User: What chemical problem does a binder face on this carboxymuconolactone decarboxylase-like domain-containing protein from Pseudomonadota?

Target: MLELNLRTIDTADEIAAPILKSFKEQYGMVPNFFAALGIDGGALSGYLDFVNSIEAHGQLNERQRELISLAVANYNGCHYCVSGHTFSAKRAGLSLDECEQAQLGQSTDPYEQALLNLVEQLLEKKGHLEEQDKQDACDAGMTEQLVIQVAAWTALNTFSNWVNNIVQTKIDFPKVPLAQR

Starting minibinder: MKSVEEIVEEVKEKYGLSKYDSKRLALVLKAMAYLKNKGKTFQEIFDIFQDAAEEAEENNPEYYRDVLLANHDAGSLMFGIPPEELAEILEEVQ

Backbone model:
């Protein structure tokens, strides 16, 4: 039976253990998501490298990334992820109402709405965007680079959603429900 | 002796919580200080706030939003402040 127990610094493999140690040093604890992903150090390391690269060379700002993360988490039914992203989004200055709207793929800002529409089309169509989808992104003023980064961020969030769904990661953030579609 | 209001403003500035509601933070700090004084650990305090929000969602929907916001305040304080420093702040609030 696959138990999929959260890793600690002492139970993680040689790749994950130092990474989990660094989280404990930085935050005073290891968030459960990283302990779950840390079941495999290669996956944990690769995920962090990809996230760090997107953030360092970003076409998306922090707010835009949080909105997308919430929408993807709701789409994939990840209870852990909506709670964690609501927590980080609130600390970044989003309201609870904005977080709930983002879960539903909605924002009052037209550009943010266009970003969330693109995310939904990527998820629904498994990346097979129709010509109208590309035209809508162009009309909103998105660059080709931004479209690729939106795809990358959508995929990164889908990966973390799947990990938390597989592990059924215990929520260590203030719980919020999946917003009803 | 600092008021809870003065403590809240210092916490907001030092730990980057300027966008949080000061009145709600004051109530949350008082509640956390009370629970800490009763011997609860920070994990137990987190669990208490979590349970209250779940209870309100199920049984008191008219209060749920306020309880959820308080739960987020408590979480932000516990995640955003080193445990030793938060304990000192809670002692000062009492």
């Amino acid at each position: 039976m696959l138990e999929l127990n959260l890793r600690t610094i002492d139970t993680a493999d040689e790749i994950a253990a130092p990474i989990l140690k660094s989280f404990k040093e930085q935050y005073g604890m290891v968030p459960n998501f990283f302990a779950a992903l840390g079941i495999d150090g290669g996956a944990l390391s690769g995920y962090l490298d990809f996230v760090n690269s997107i953030e360092a060379h970003g076409q998306l700002n922090e707010r835009q990334r949080e909105l997308i993360s919430l929408a993807v988490a709701n789409y994939n039914g990840c209870h852990y992820c909506v709670s964690g992203h609501t927590f980080s989004a609130k600390r970044a200055g989003l309201s609870l109402d904005e977080c709930e709207q983002a879960q539903l793929g909605q924002s009052t800002d037209p550009y943010e709405q266009a970003l969330l529409n693109l995310v939904e089309q990527l998820l629904e169509k498994k990346g097979h965007l129709e010509e109208q989808d590309k035209q809508d992104a162009c009309d909103a003023g998105m660059t080709e680079q931004l479209v690729i980064q939106v795809a990358a961020w959508t995929a990164l969030n889908t990966f973390s959603n799947w990990v938390n769904n597989i592990v059924q990661t215990k929520i260590d953030f203030p719980k919020v429900p999946l917003a009803q579609r | 002796m600092k008021s809870v209001e003065e403590i809240v403003e210092e916490v907001k500035e030092k730990y980057g919580l300027s966008k949080y509601d000061s009145k709600r933070l004051a109530l949350v700090l008082k509640a956390m200080a009370y629970l800490k004084n009763k011997g609860k650990t920070f994990q137990e305090i987190f669990d208490i706030f979590q349970d209250a929000a779940e209870e309100a969602e199920e049984n008191n929907p008219e209060y749920y939003r306020d309880v959820l916001l308080a739960n987020h305040d408590a979480g932000s304080l516990m995640f955003g402040i080193p445990p030793e420093e938060l304990a000192e702040i809670l002692e000062e609030v009492q």

Advisor: It must cover nonpolar side chains bordered by charges. The target's Phe87, Leu96, Pro174 and Val176 offer greasy surface, beside positive Lys90, Arg91 and Lys175 and negative Asp97 and Glu100. The binder meets them mainly with helices 3 and 4. All structures and binding effects here come from prediction, not laboratory measurement.

User: How does a mutant with Y64L, R65Y and H72V fare?

Advisor: It ranks far worse than the start. Binder Arg65 originally forms salt bridges with target Asp97 and Glu100, while His72 rests against target Phe87, Lys90 and Pro174, and Tyr64 grazes the site. The mutant has no reliable pose, so blame cannot be assigned.

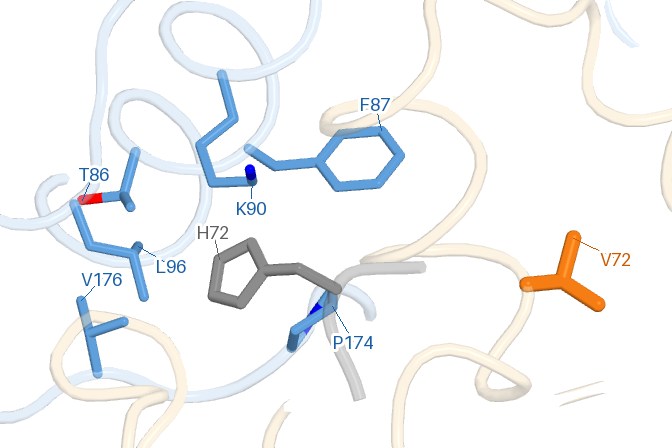
H72V, overlaid on the earlier pose near target Phe87, Lys90 and Pro174, with the old side chain gray, the new orange and target residues blue. These views use one predicted model apiece and draw its polar contacts as dashes; some don't hold up in repeat predictions, and the text doesn't count them.

User: What about F79N, in helix 4?

Advisor: It is predicted to weaken binding. Both side chains touch target Phe87, but a small polar amide probably covers that ring less well. Binder His72 also loses contact with it.

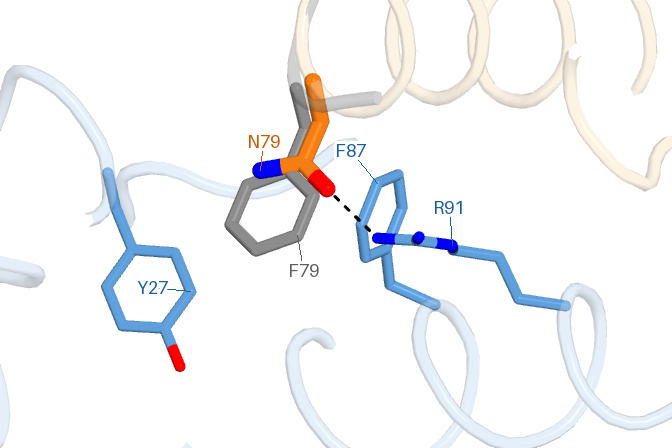
F79N beside target Tyr27, Phe87 and Arg91.

User: And E54D with L69F?

Advisor: The pair ranks far lower. Binder position 54 keeps its salt bridge to target Lys175, and 69 stays against target Leu96, so the contacts leave the drop unexplained.

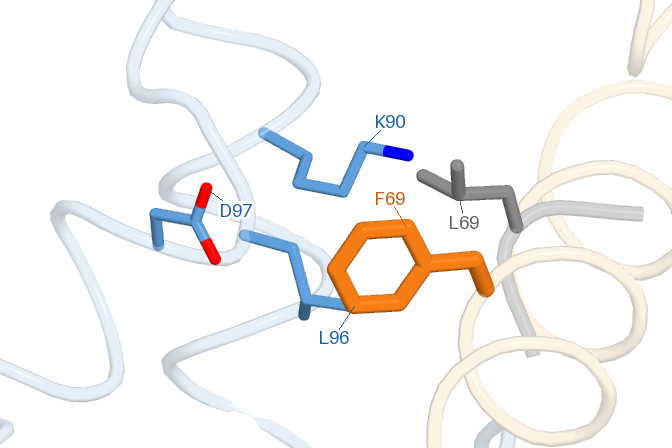
L69F beside target Lys90, Leu96 and Asp97.

User: What does F46H do in helix 3?

Advisor: It ranks worse. The binder's phenylalanine lies against target Asp172 and Phe173, whereas histidine keeps only Asp172. The larger, less polar ring seems to suit this target loop.

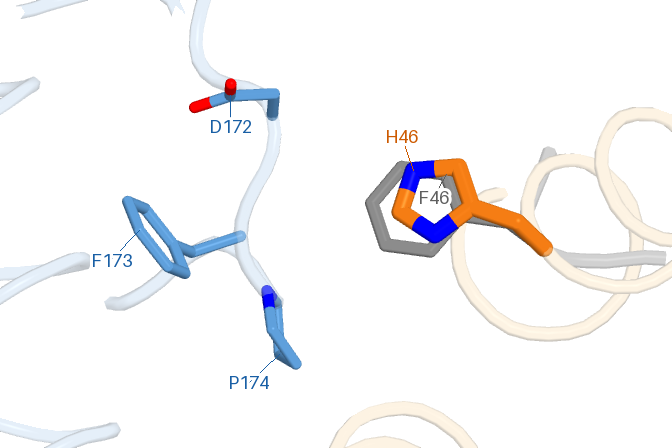
F46H beside target Asp172, Phe173 and Pro174.

User: Suppose helix 4 takes N71A, H72F and G80F.

Advisor: This mutant ranks better and becomes the working design. Binder Ala71 keeps asparagine's contact with target Pro174. Phe72 retains target Phe87 and Pro174, exchanging Lys90 for Thr86 and Val176. Phe80 reaches target Tyr27, Phe87 and Arg91, where glycine has no lasting contact, and the backbone of binder Tyr15 and Gly16 gains hydrogen bonds to that arginine. More nonpolar burial may explain the gain, though no replacement is isolated.

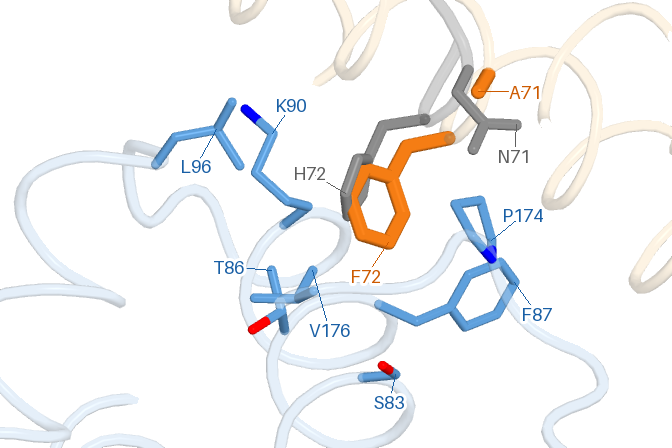
H72F and N71A near target Thr86, Phe87, Pro174 and Val176.

User: What happens with F72Y and F80L?

Advisor: They rank far worse. Binder Tyr72 adds target Lys90 and Leu96, but Leu80 loses target Tyr27 and Phe87, keeping only Arg91. Either burying a hydroxyl or losing the ring at 80 could be costly.

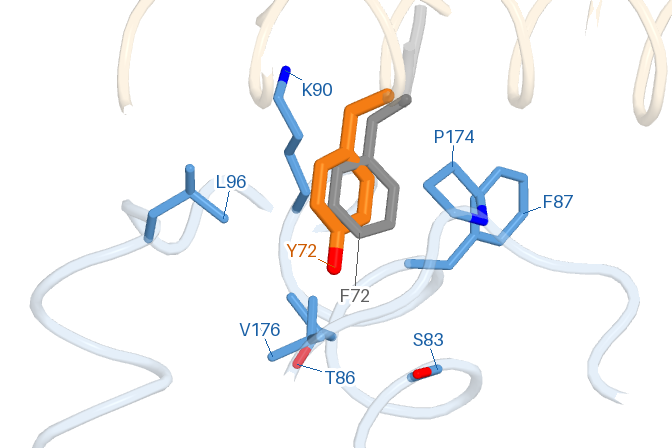
F72Y among target Thr86, Phe87, Lys90 and Leu96.

User: How about L69E with S76Y?

Advisor: The prediction is weaker binding. Binder Glu69 turns leucine's contact with target Lys90 into a salt bridge, and Tyr76 adds a hydrogen bond to target Phe87's backbone. However, the binder's backbone bonds to target Arg91 disappear, perhaps displaced by the bulky tyrosine.

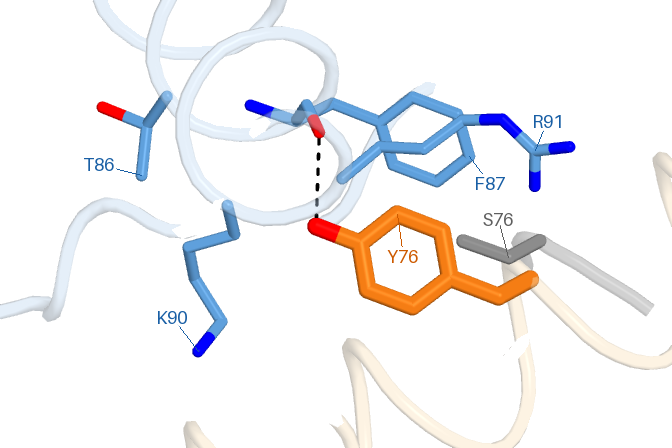
S76Y beside target Phe87, Lys90 and Arg91.

User: And E54K with S76M?

Advisor: This mutant ranks far lower. Binder Lys54 loses glutamate's glancing contact with target Lys175, which may repel it. Met76 extends past target Phe87 to Arg91, while binder Gly16 loses its bond to Arg91 and Phe80 leaves Phe87. Crowding is plausible.

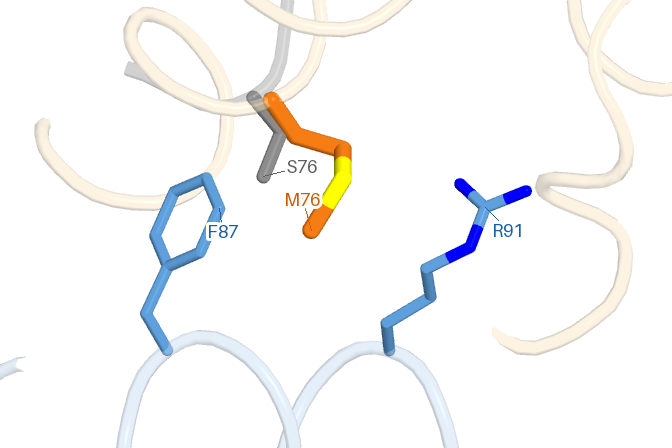
S76M beside target Phe87 and Arg91.

User: What comes of R65W and L68Y?

Advisor: They rank far worse, with no dependable pose. Both original binder residues touch target Leu96, and Arg65 also pairs with target Asp97 and Glu100. Tryptophan cannot supply that charge, and the rings may be too bulky.

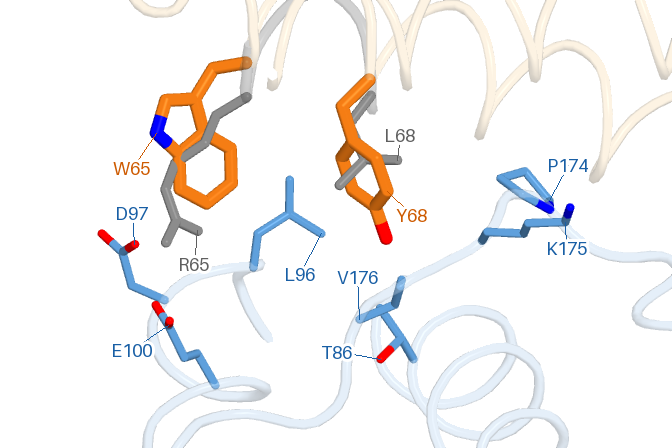
R65W and L68Y near target Leu96, Asp97 and Glu100.

User: What about Y20S with F72L?

Advisor: The ranking is about the same, so the working design stays. Binder Ser20, in a loop, gives up tyrosine's contact with target Arg91. Leu72 keeps target Phe87 and Pro174 and gains Lys90, losing Thr86 and Val176, though binder Leu68 picks up the latter. Neither ring appears essential, unless the effects cancel.

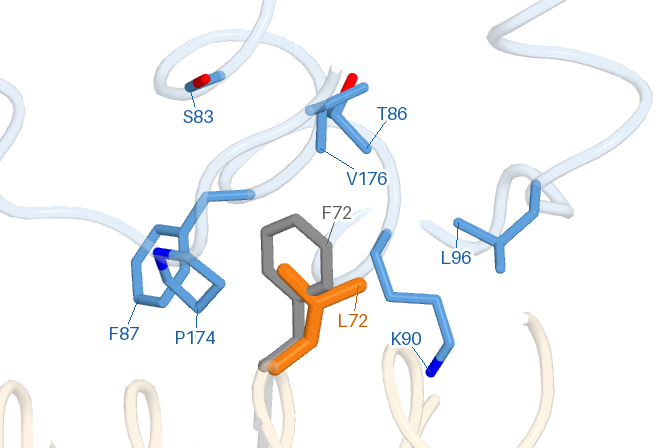
F72L among target Phe87, Lys90, Pro174 and Val176.

User: And E57R with R65K?

Advisor: The pair ranks higher and is carried forward. Binder Lys65 preserves arginine's contacts with target Leu96, Asp97 and Glu100, while position 57, in helix 3, only brushes target Pro177 either way. The contacts do not explain the gain.

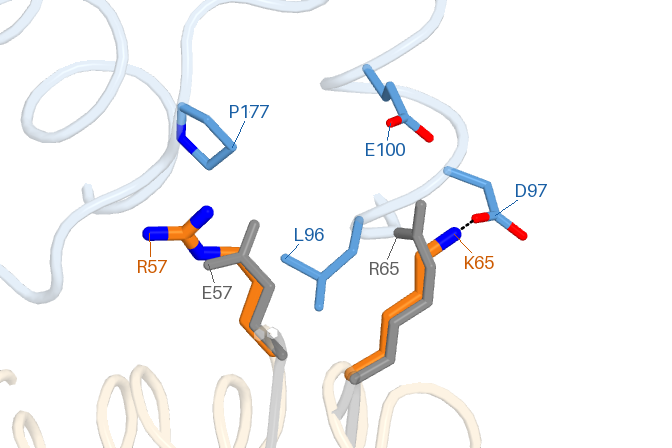
R65K and E57R near target Asp97, Glu100 and Pro177.

User: How do L17P and Y64L fare?

Advisor: They rank far worse. Binder Pro17 sits closer against target Arg91, but neighboring Gly16 loses its bond there, possibly because proline constrains the loop. Leu64 loses tyrosine's faint contact with target Lys175 and Pro177, and binder Lys65 parts from target Glu100. New hydrogen bonds from binder Arg57 and Ser76 apparently do not compensate.

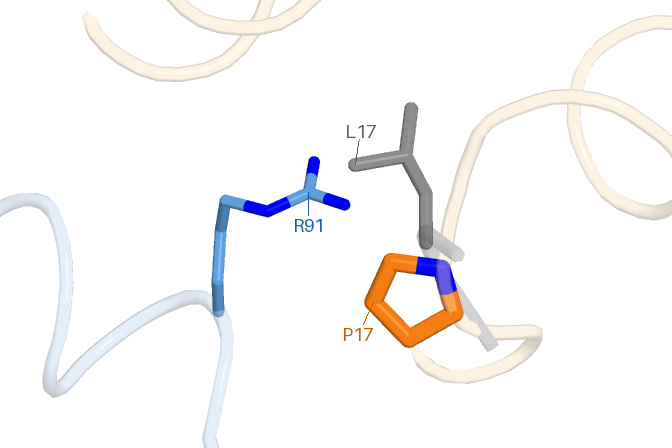
L17P beside target Arg91.

User: What does L69D with P82K do?

Advisor: It is predicted to strengthen binding, and both join the working design. Binder Asp69 stays against target Leu96 and adds a salt bridge and backbone hydrogen bond with target Lys90. Lys82, in a binder loop, skims target Glu25, where proline has no stable contact. Charge pairing may help, although glutamate makes a similar bridge in the lower-ranked mutant with S76Y.

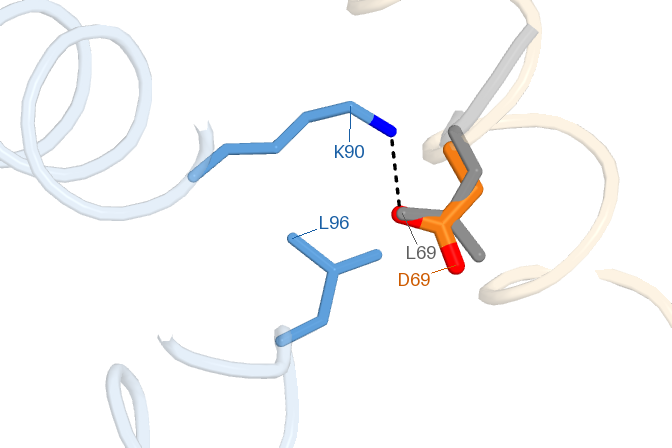
L69D beside target Lys90 and Leu96.

User: And Y20F with D69F?

Advisor: This mutant ranks lower. Binder Phe20 keeps target Arg91 but loses Lys90. Phe69 lies against target Lys90, Ser95 and Leu96, but gives up aspartate's salt bridge and hydrogen bond, a plausible cost.

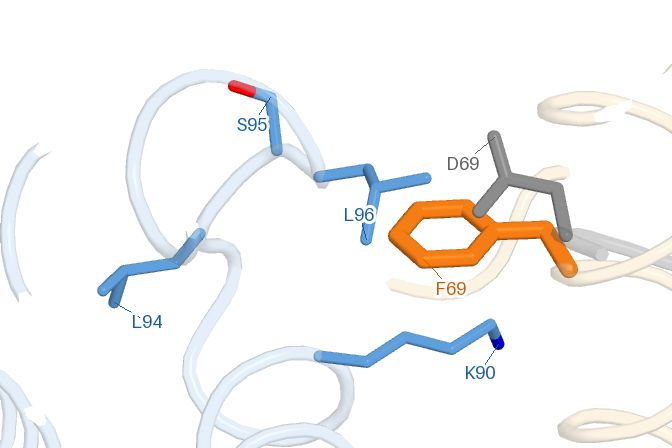
D69F beside target Lys90, Ser95 and Leu96.

User: What about G75A, in helix 4?

Advisor: It ranks better and is kept. The binder's glycine hardly reaches target Phe87, whereas alanine nestles against both Phe87 and Pro174. Its methyl probably fills a small gap and may steady the helix.

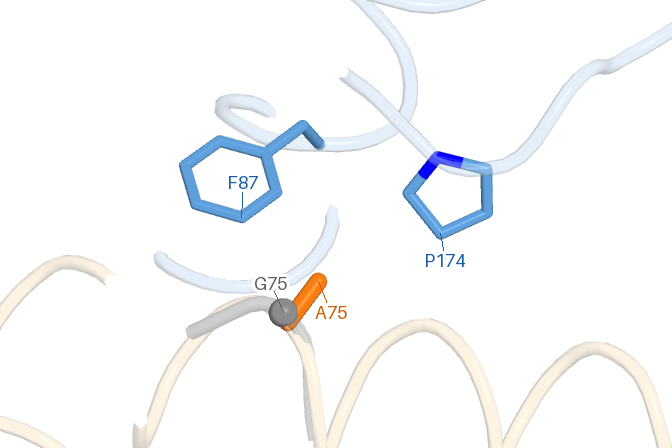
G75A beside target Phe87 and Pro174.

User: Which design is best overall?

Advisor: The one combining E57R, R65K, L69D, N71A, H72F, G75A, G80F and P82K. It ranks far better than the start, with a confidently predicted interface.

Final sequence: MKSVEEIVEEVKEKYGLSKYDSKRLALVLKAMAYLKNKGKTFQEIFDIFQDAAEEARENNPEYYKDVLDAAFDAASLMFFIKPEELAEILEEVQ

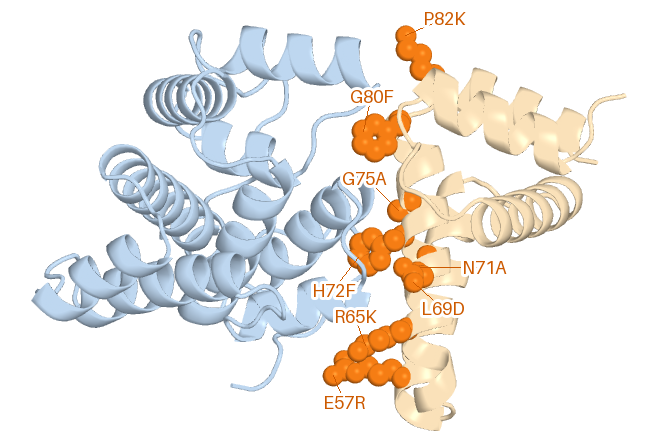
The final complex, with the target pale blue, the binder pale orange and side chains that differ from the start as orange spheres.

User: So what does this target want from a binder?

Advisor: The predictions favor nonpolar cover for target Phe87, Pro174 and their neighbors. Single replacements give the clearest evidence, supporting phenylalanine at binder positions 46 and 79 and alanine at 75. Combined replacements suggest alanine at 71, phenylalanine at 80, and phenylalanine or perhaps leucine at 72.

Around that core, they favor lysine or arginine at binder 65 facing target Asp97 and Glu100, aspartate at 69 facing target Lys90, and a binder backbone at 15 and 16 able to bond with target Arg91.

They disfavor the polar replacements tried at binder 46 and 79. Aromatics at 65, 68 or 69, bulk at 76, leucine at 64 and changes to binder Glu54 also merit caution, though each appears only alongside other replacements.